Student: Which surface of the target, an N-acetyltransferase from Paenibacillaceae, does this nanobody cover?

The target: MNGNGNEDEVRSGSGSADDIVAEKQGNGYVLKGPEGQAGEITYRPADAATWILDHTYVDPRYRGGNLAKRLLNLVVGEARAKGIKIIPACSYALAQFRRNAEYADVWKQ

The starting nanobody: EVQLVESGGGLVQPGGSLRLSCAASGRLSSVLYMGWFRQAPGKGRELVASIDTADDETYYPDSVEGRFTISRDNAKRMVYLQMNSLRAEDTAVYYCAAFSLTVRDGLSVYWGQGTQVTVSS

Tutor: A mostly helical patch. Numbering runs sequentially along each chain, without an antibody scheme. The binder's Tyr33, in CDR1, hydrogen-bonds to target Glu78 and also lies against Ala81 and Lys82. In CDR2, Ser50 hydrogen-bonds to the target's Ala81 backbone, while Tyr59 joins framework Leu47 against Lys82. In CDR3, Phe99 covers target Arg80 and Ala81, Leu107 covers Gly77 and Glu78, and Val103 makes a backbone hydrogen bond with Arg70. All structures and binding changes here are computed, and none is confirmed by measurement.

Student: Call the best design so far the reference. Does Y33L make it bind better?

Tutor: No, it is predicted to bind worse. Leucine still touches target Glu78, Ala81 and Lys82, but cannot hydrogen-bond to Glu78. The pose shifts: binder Asp52 gains a salt bridge to Lys82 and Leu101 reaches Ala22, while Phe99 leaves Arg80. Leucine may cover this patch less well than a flat ring.

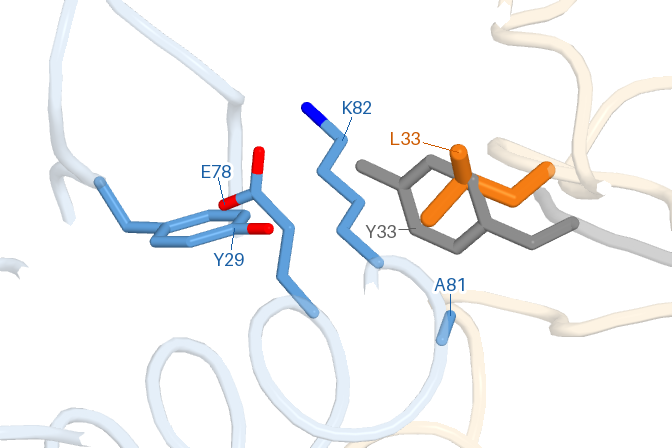
Y33L beside target Glu78, Ala81 and Lys82, with the old side chain gray, the new one orange and target residues blue. Each close-up shows one of several predicted models, with close polar atoms joined by dashes; only those that persist from model to model count as bonds in the text.

Student: Does S108V improve affinity?

Tutor: No, predicted affinity drops. This CDR3 serine only grazes target Glu7, and valine makes no lasting contact. The pose shifts, but the contacts don't explain the loss.

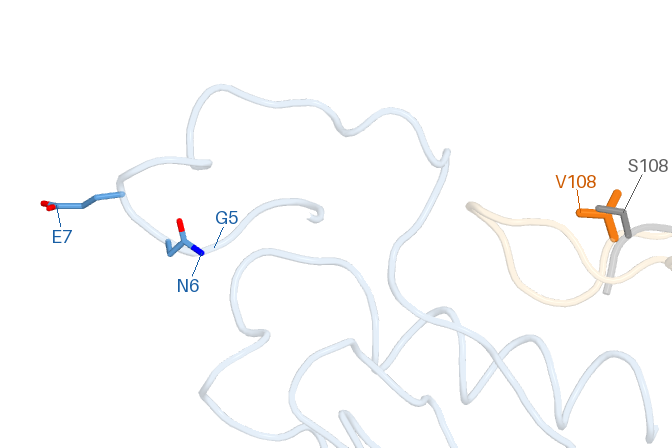
S108V with target Gly5, Asn6 and Glu7.

Student: With Y33F and D105T, does it bind less or more avidly?

Tutor: More avidly, by prediction, so this becomes the reference. Phe33 gives up the hydrogen bond but stays against target Glu78, Ala81 and Lys82, and adds Lys24. In CDR3, position 105 trades a faint contact with target Asn73 for one with Arg70. The pose shifts: binder Asp52 bridges to Lys82 while nearing the like-charged Glu78, Leu101 reaches Ala22, and Phe99 leaves Arg80. A nonpolar ring plausibly suits the carbon stems of the charged side chains, though either mutation could be responsible.

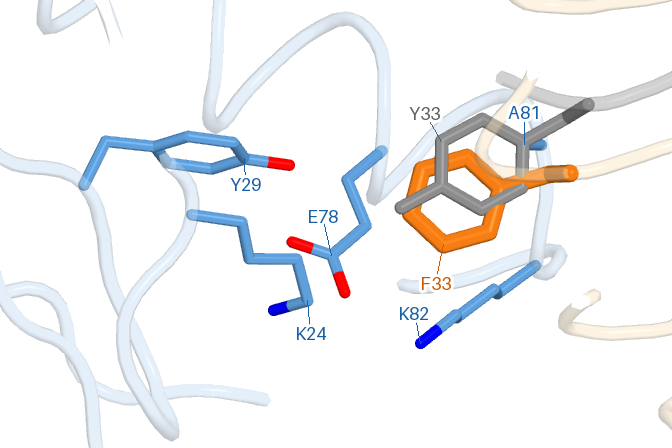
Y33F among target Lys24, Glu78, Ala81 and Lys82.

Student: Do F33N, Y59F and F99L reduce binding?

Tutor: Yes, predicted binding falls sharply, and the binder cannot be placed reliably. Previously Phe33 and Tyr59 lay against target Lys82, and Phe33 and Phe99 against Ala81. Losing rings at 33 and 99 may uncover the helix, but the missing hydroxyl at 59 could also matter.

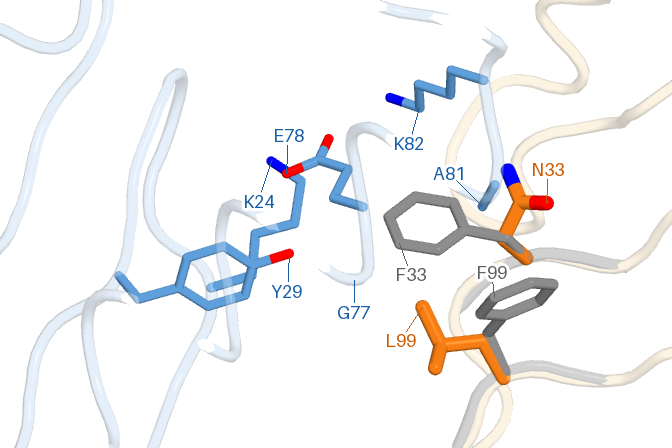
F33N and F99L laid onto the earlier pose, near target Glu78, Ala81 and Lys82.

Student: Do L32Q, Y59K and F99N reduce affinity?

Tutor: Yes, the modelled affinity seems to collapse, leaving no trustworthy pose. Leu32, in CDR1, only brushed target Tyr29. The likelier costs are a positive lysine where Tyr59 met target Lys82, and a small polar group where Phe99 covered Ala81.

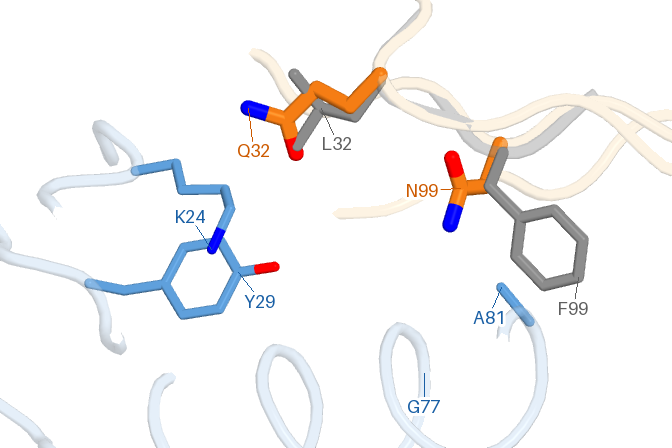
F99N and L32Q laid onto the earlier pose, near target Tyr29, Gly77 and Ala81.

Student: Do L32A, F33Y and R104E leave binding intact?

Tutor: No, they are predicted to impair it. Ala32 loses the light touch on target Tyr29, and Tyr33 regains the Glu78 hydrogen bond but leaves Lys24. In CDR3, Arg104 bonded to the target's Asp18 backbone, whereas glutamate merely skims Arg70. The pose shifts, undoing the contacts of binder Asp52 and Leu101 and returning Phe99 to Arg80. Restoring tyrosine's hydrogen bond apparently isn't enough to offset the rest.

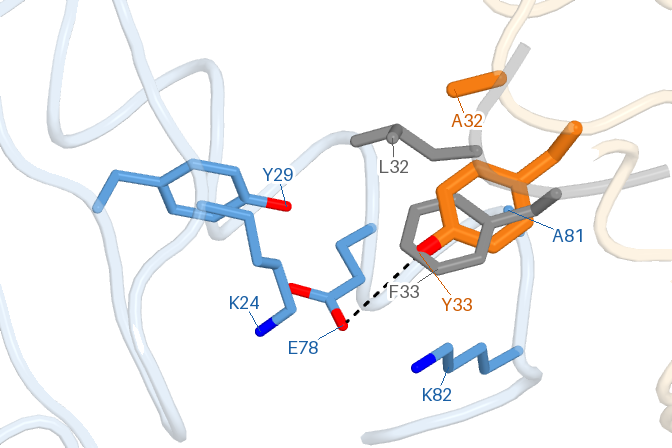
F33Y and L32A with target Lys24, Tyr29, Glu78 and Lys82.

Student: Does D52Q alone make it bind better?

Tutor: No, it is predicted to bind far worse, with no dependable pose. This CDR2 aspartate forms a salt bridge with target Lys82 while sitting near Glu78. Neutral glutamine would relieve that repulsion but forfeit the bridge, and it is longer. Either charge or fit could explain the loss.

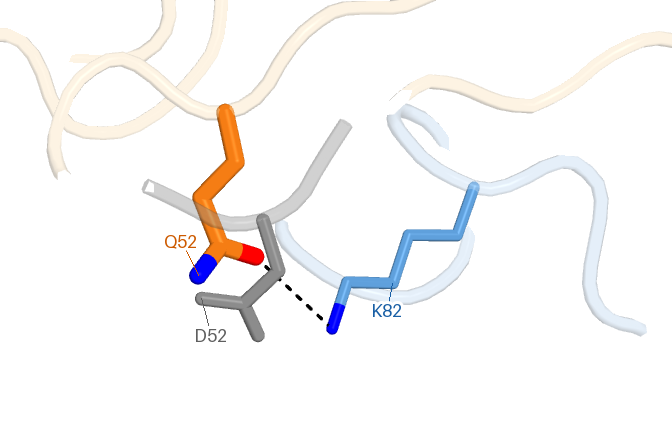
D52Q beside target Lys82.

Student: Does L107M improve affinity?

Tutor: Yes, predicted affinity improves, and this is the new reference. Leucine lay against target Gly77; methionine keeps that and reaches Leu74, while binder Phe99 regains Arg80. Glycine leaves a shallow space on a helix, and a flexible, unbranched side chain probably settles into it more easily.

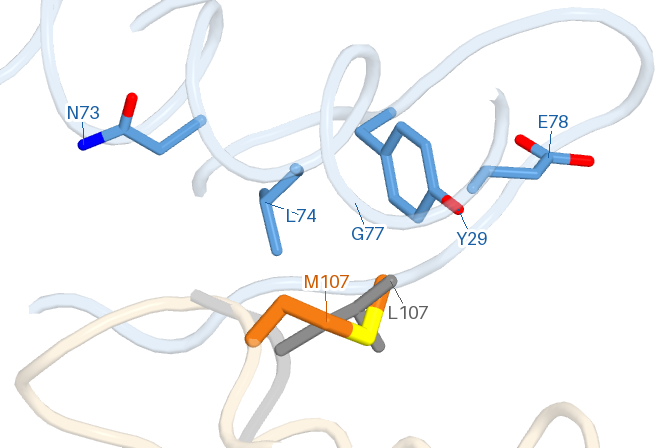
L107M near target Asn73, Leu74, Gly77 and Glu78.

Student: With S50F, L101F and G106Y, is binding less or more avid?

Tutor: Much less avid in the prediction, and the pose is uncertain. Phenylalanine cannot supply Ser50's hydrogen bond to the target's Ala81 backbone. In CDR3, Leu101 nestled against target Ala22 and Leu74, and Gly106 just brushed Leu74. Large rings may overcrowd these places.

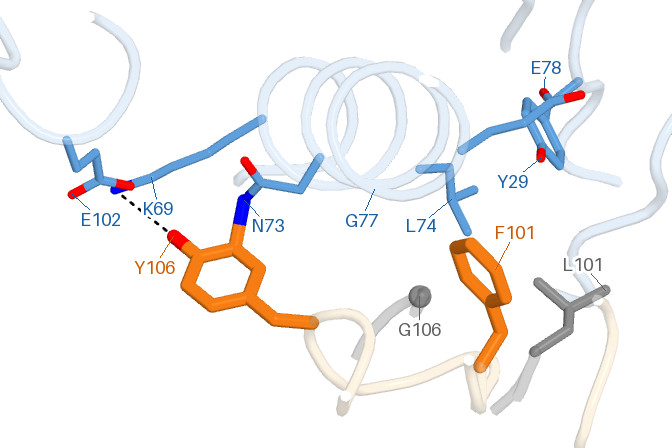
L101F and G106Y near target Tyr29, Asn73 and Leu74.

Student: Do L32Y, S50N and Y59E reduce binding?

Tutor: Yes, greatly, according to the prediction, which finds no reliable placement. Tyr32 adds bulk beside target Tyr29, and Asn50 may be too long to copy serine's bond to Ala81. Glu59 could in principle pair with target Lys82, but it removes the ring that lay there.

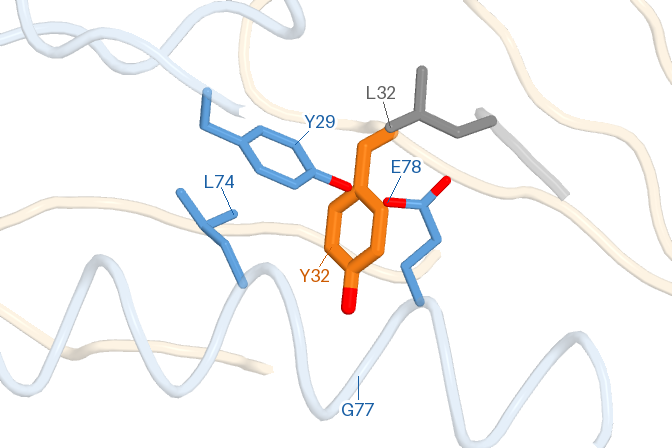
L32Y near target Tyr29, Leu74 and Glu78.

Student: Do F33Y and M107F reduce affinity?

Tutor: Yes, computed affinity seems to fall steeply. Tyr33 keeps target Ala81 and Lys82 but loses Lys24 and Glu78, and Phe107 keeps Gly77 but loses Leu74. Binder Leu47 leaves Ala81, and the salt bridges from binder Asp52 to Lys82 and Arg104 to Asp18 disappear. A rigid ring at 107 may hinder a close approach, though the hydroxyl at 33 could share the blame.

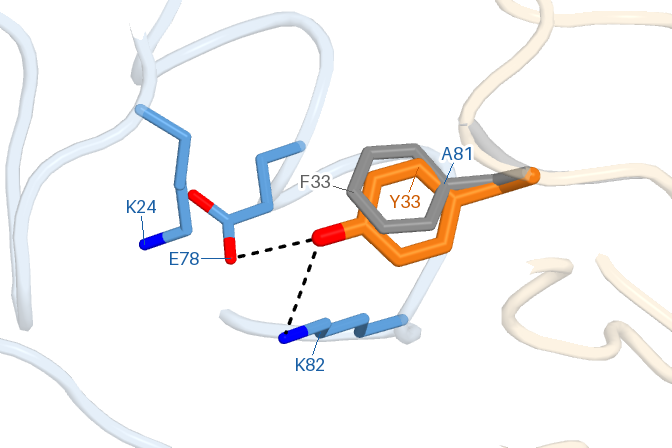
F33Y near target Lys24, Glu78, Ala81 and Lys82, with the old binder laid onto the new pose.

Student: Do F33R, D52E and Y59S leave binding intact?

Tutor: No, predicted binding is badly impaired, and no pose is convincing. Each of these positions contacted target Lys82. Arg33 would bring a like charge toward it, Glu52 lengthens its salt-bridge partner, and Ser59 removes a ring. Keeping an acid at 52 doesn't rescue the combination.

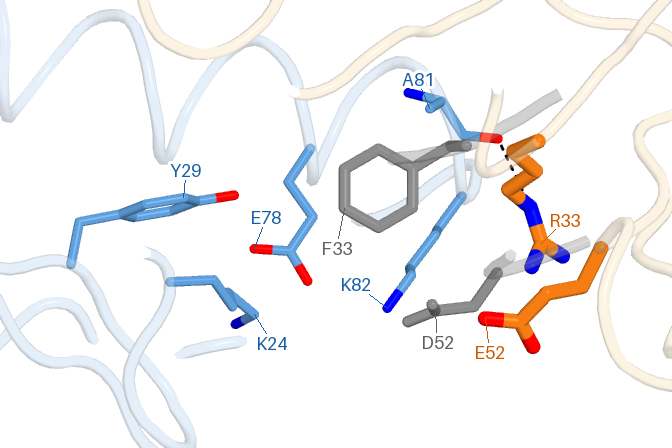
F33R and D52E around target Lys24, Glu78 and Lys82.

Student: Do F33H and M107H make it bind better?

Tutor: No, it is expected to bind far worse, and its position is unresolved. Phe33 covered target Ala81 and its charged neighbours, while Met107 covered Leu74 and Gly77. Histidine is aromatic but polar, so burying it probably costs more than these contacts repay.

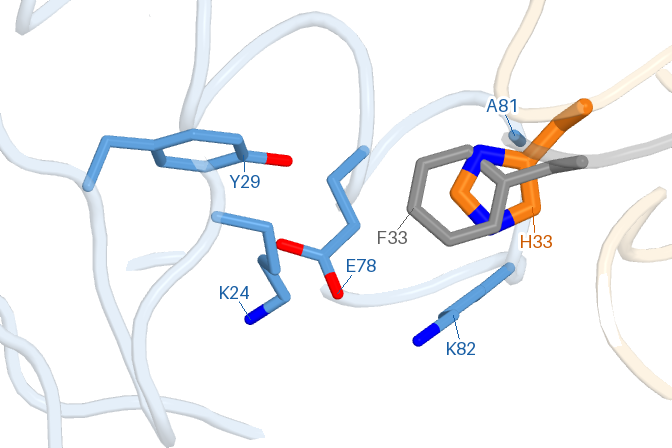
F33H among target Lys24, Glu78, Ala81 and Lys82.

Student: Do F33Q, S50E and F99D improve affinity?

Tutor: No, predicted affinity plunges, without a credible pose. All of these positions met target Ala81. Glutamate cannot normally donate a hydrogen bond to a backbone carbonyl as serine can, and both rings become polar groups. Nearby target Arg80 and Lys82 might seem to invite acids, but this spot appears to prefer nonpolar cover.

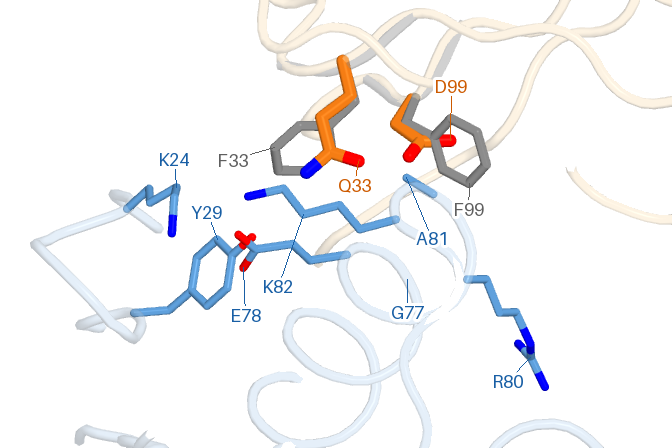
F33Q and F99D laid onto the earlier pose, near target Glu78, Arg80, Ala81 and Lys82.

Student: With L32V, M34L and R104D, does it bind less or more avidly?

Tutor: More avidly, the prediction says, making this the reference. Val32 loses the slight contact with target Tyr29, and CDR1 position 34 has no steady contact before or after. Arg104 had a salt bridge to target Asp18 and a backbone hydrogen bond with Arg70; Asp104 instead makes a backbone hydrogen bond with Asn66.

As the pose shifts, binder Thr105 gains a backbone hydrogen bond with target Asn73 and Phe99 reaches Gly77, while Asp52 loses Lys82 and Leu101 leaves Ala22. CDR3 may now lie better along the helix, though no single mutation can be credited. Those salt bridges seem dispensable in this pose.

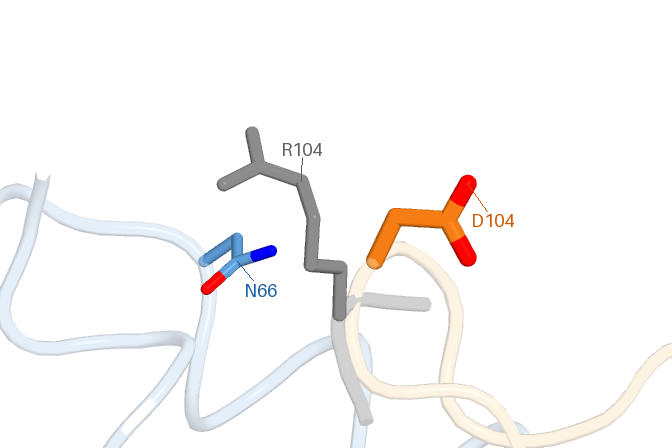
R104D near target Asn66, with the old binder laid onto the new pose.

Student: Does V103A reduce binding?

Tutor: No, predicted binding holds about level, so the reference keeps valine. Both residues make the backbone hydrogen bond with target Arg70, which suggests that valine's extra methyl groups contribute little.

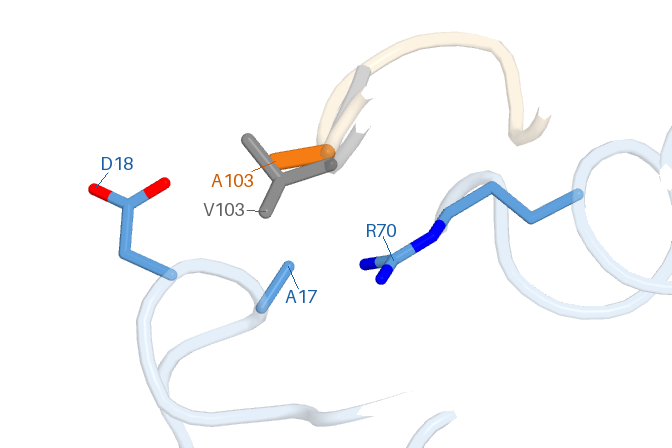
V103A near target Ala17, Asp18 and Arg70.

Student: Do Y59W and F99V reduce affinity?

Tutor: Yes, modelled affinity seems to drop heavily, and the binder has no well-defined position. Valine is probably too small to span target Gly77, Arg80 and Ala81 as Phe99 did, and tryptophan may be too bulky where Tyr59 met Lys82.

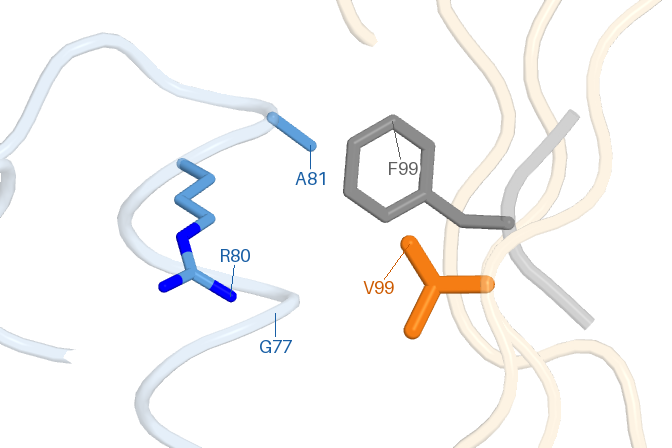
F99V beside target Gly77, Arg80 and Ala81.

Student: Which design comes out best overall?

Tutor: The one carrying L32V, Y33F, M34L, R104D, D105T and L107M. It is predicted to bind far better than the start, with a confidently modelled interface.

Its sequence: EVQLVESGGGLVQPGGSLRLSCAASGRLSSVVFLGWFRQAPGKGRELVASIDTADDETYYPDSVEGRFTISRDNAKRMVYLQMNSLRAEDTAVYYCAAFSLTVDTGMSVYWGQGTQVTVSS

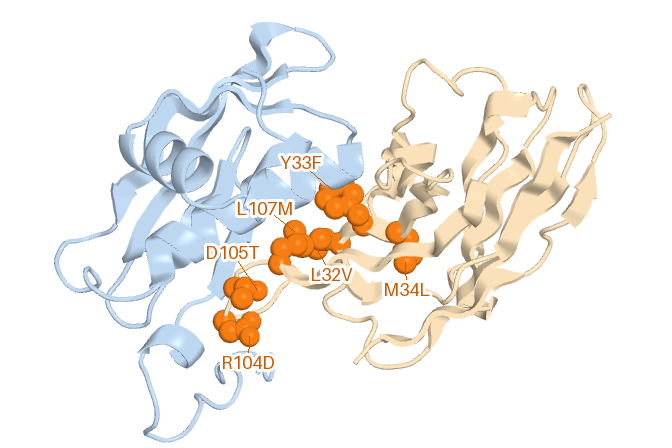
The final complex, with the target pale blue, the binder pale orange and side chains that differ from the start as orange spheres.

Student: So what does this target want from a binder?

Tutor: The predictions favor nonpolar cover over the target helix from Gly77 to Lys82. On the binder, that means Phe33 against Glu78, Ala81 and Lys82, Phe99 across Gly77, Arg80 and Ala81, Leu47 and Tyr59 by Lys82, and flexible Met107 over Gly77. They also favor small Ser50 bonding to the Ala81 backbone, and backbone hydrogen bonds from binder positions 103, 104 and 105 to target Arg70, Asn66 and Asn73. Valine or alanine serves at 103. Asp52 is worth keeping, although its salt bridge is absent from the final pose.

They disfavor leucine at 33, glutamine at 52 and valine at 108. Polar or smaller replacements for the rings at 33, 59 and 99, larger residues at 50 and rings at 107 also look best avoided, though that evidence comes mostly from combined mutations.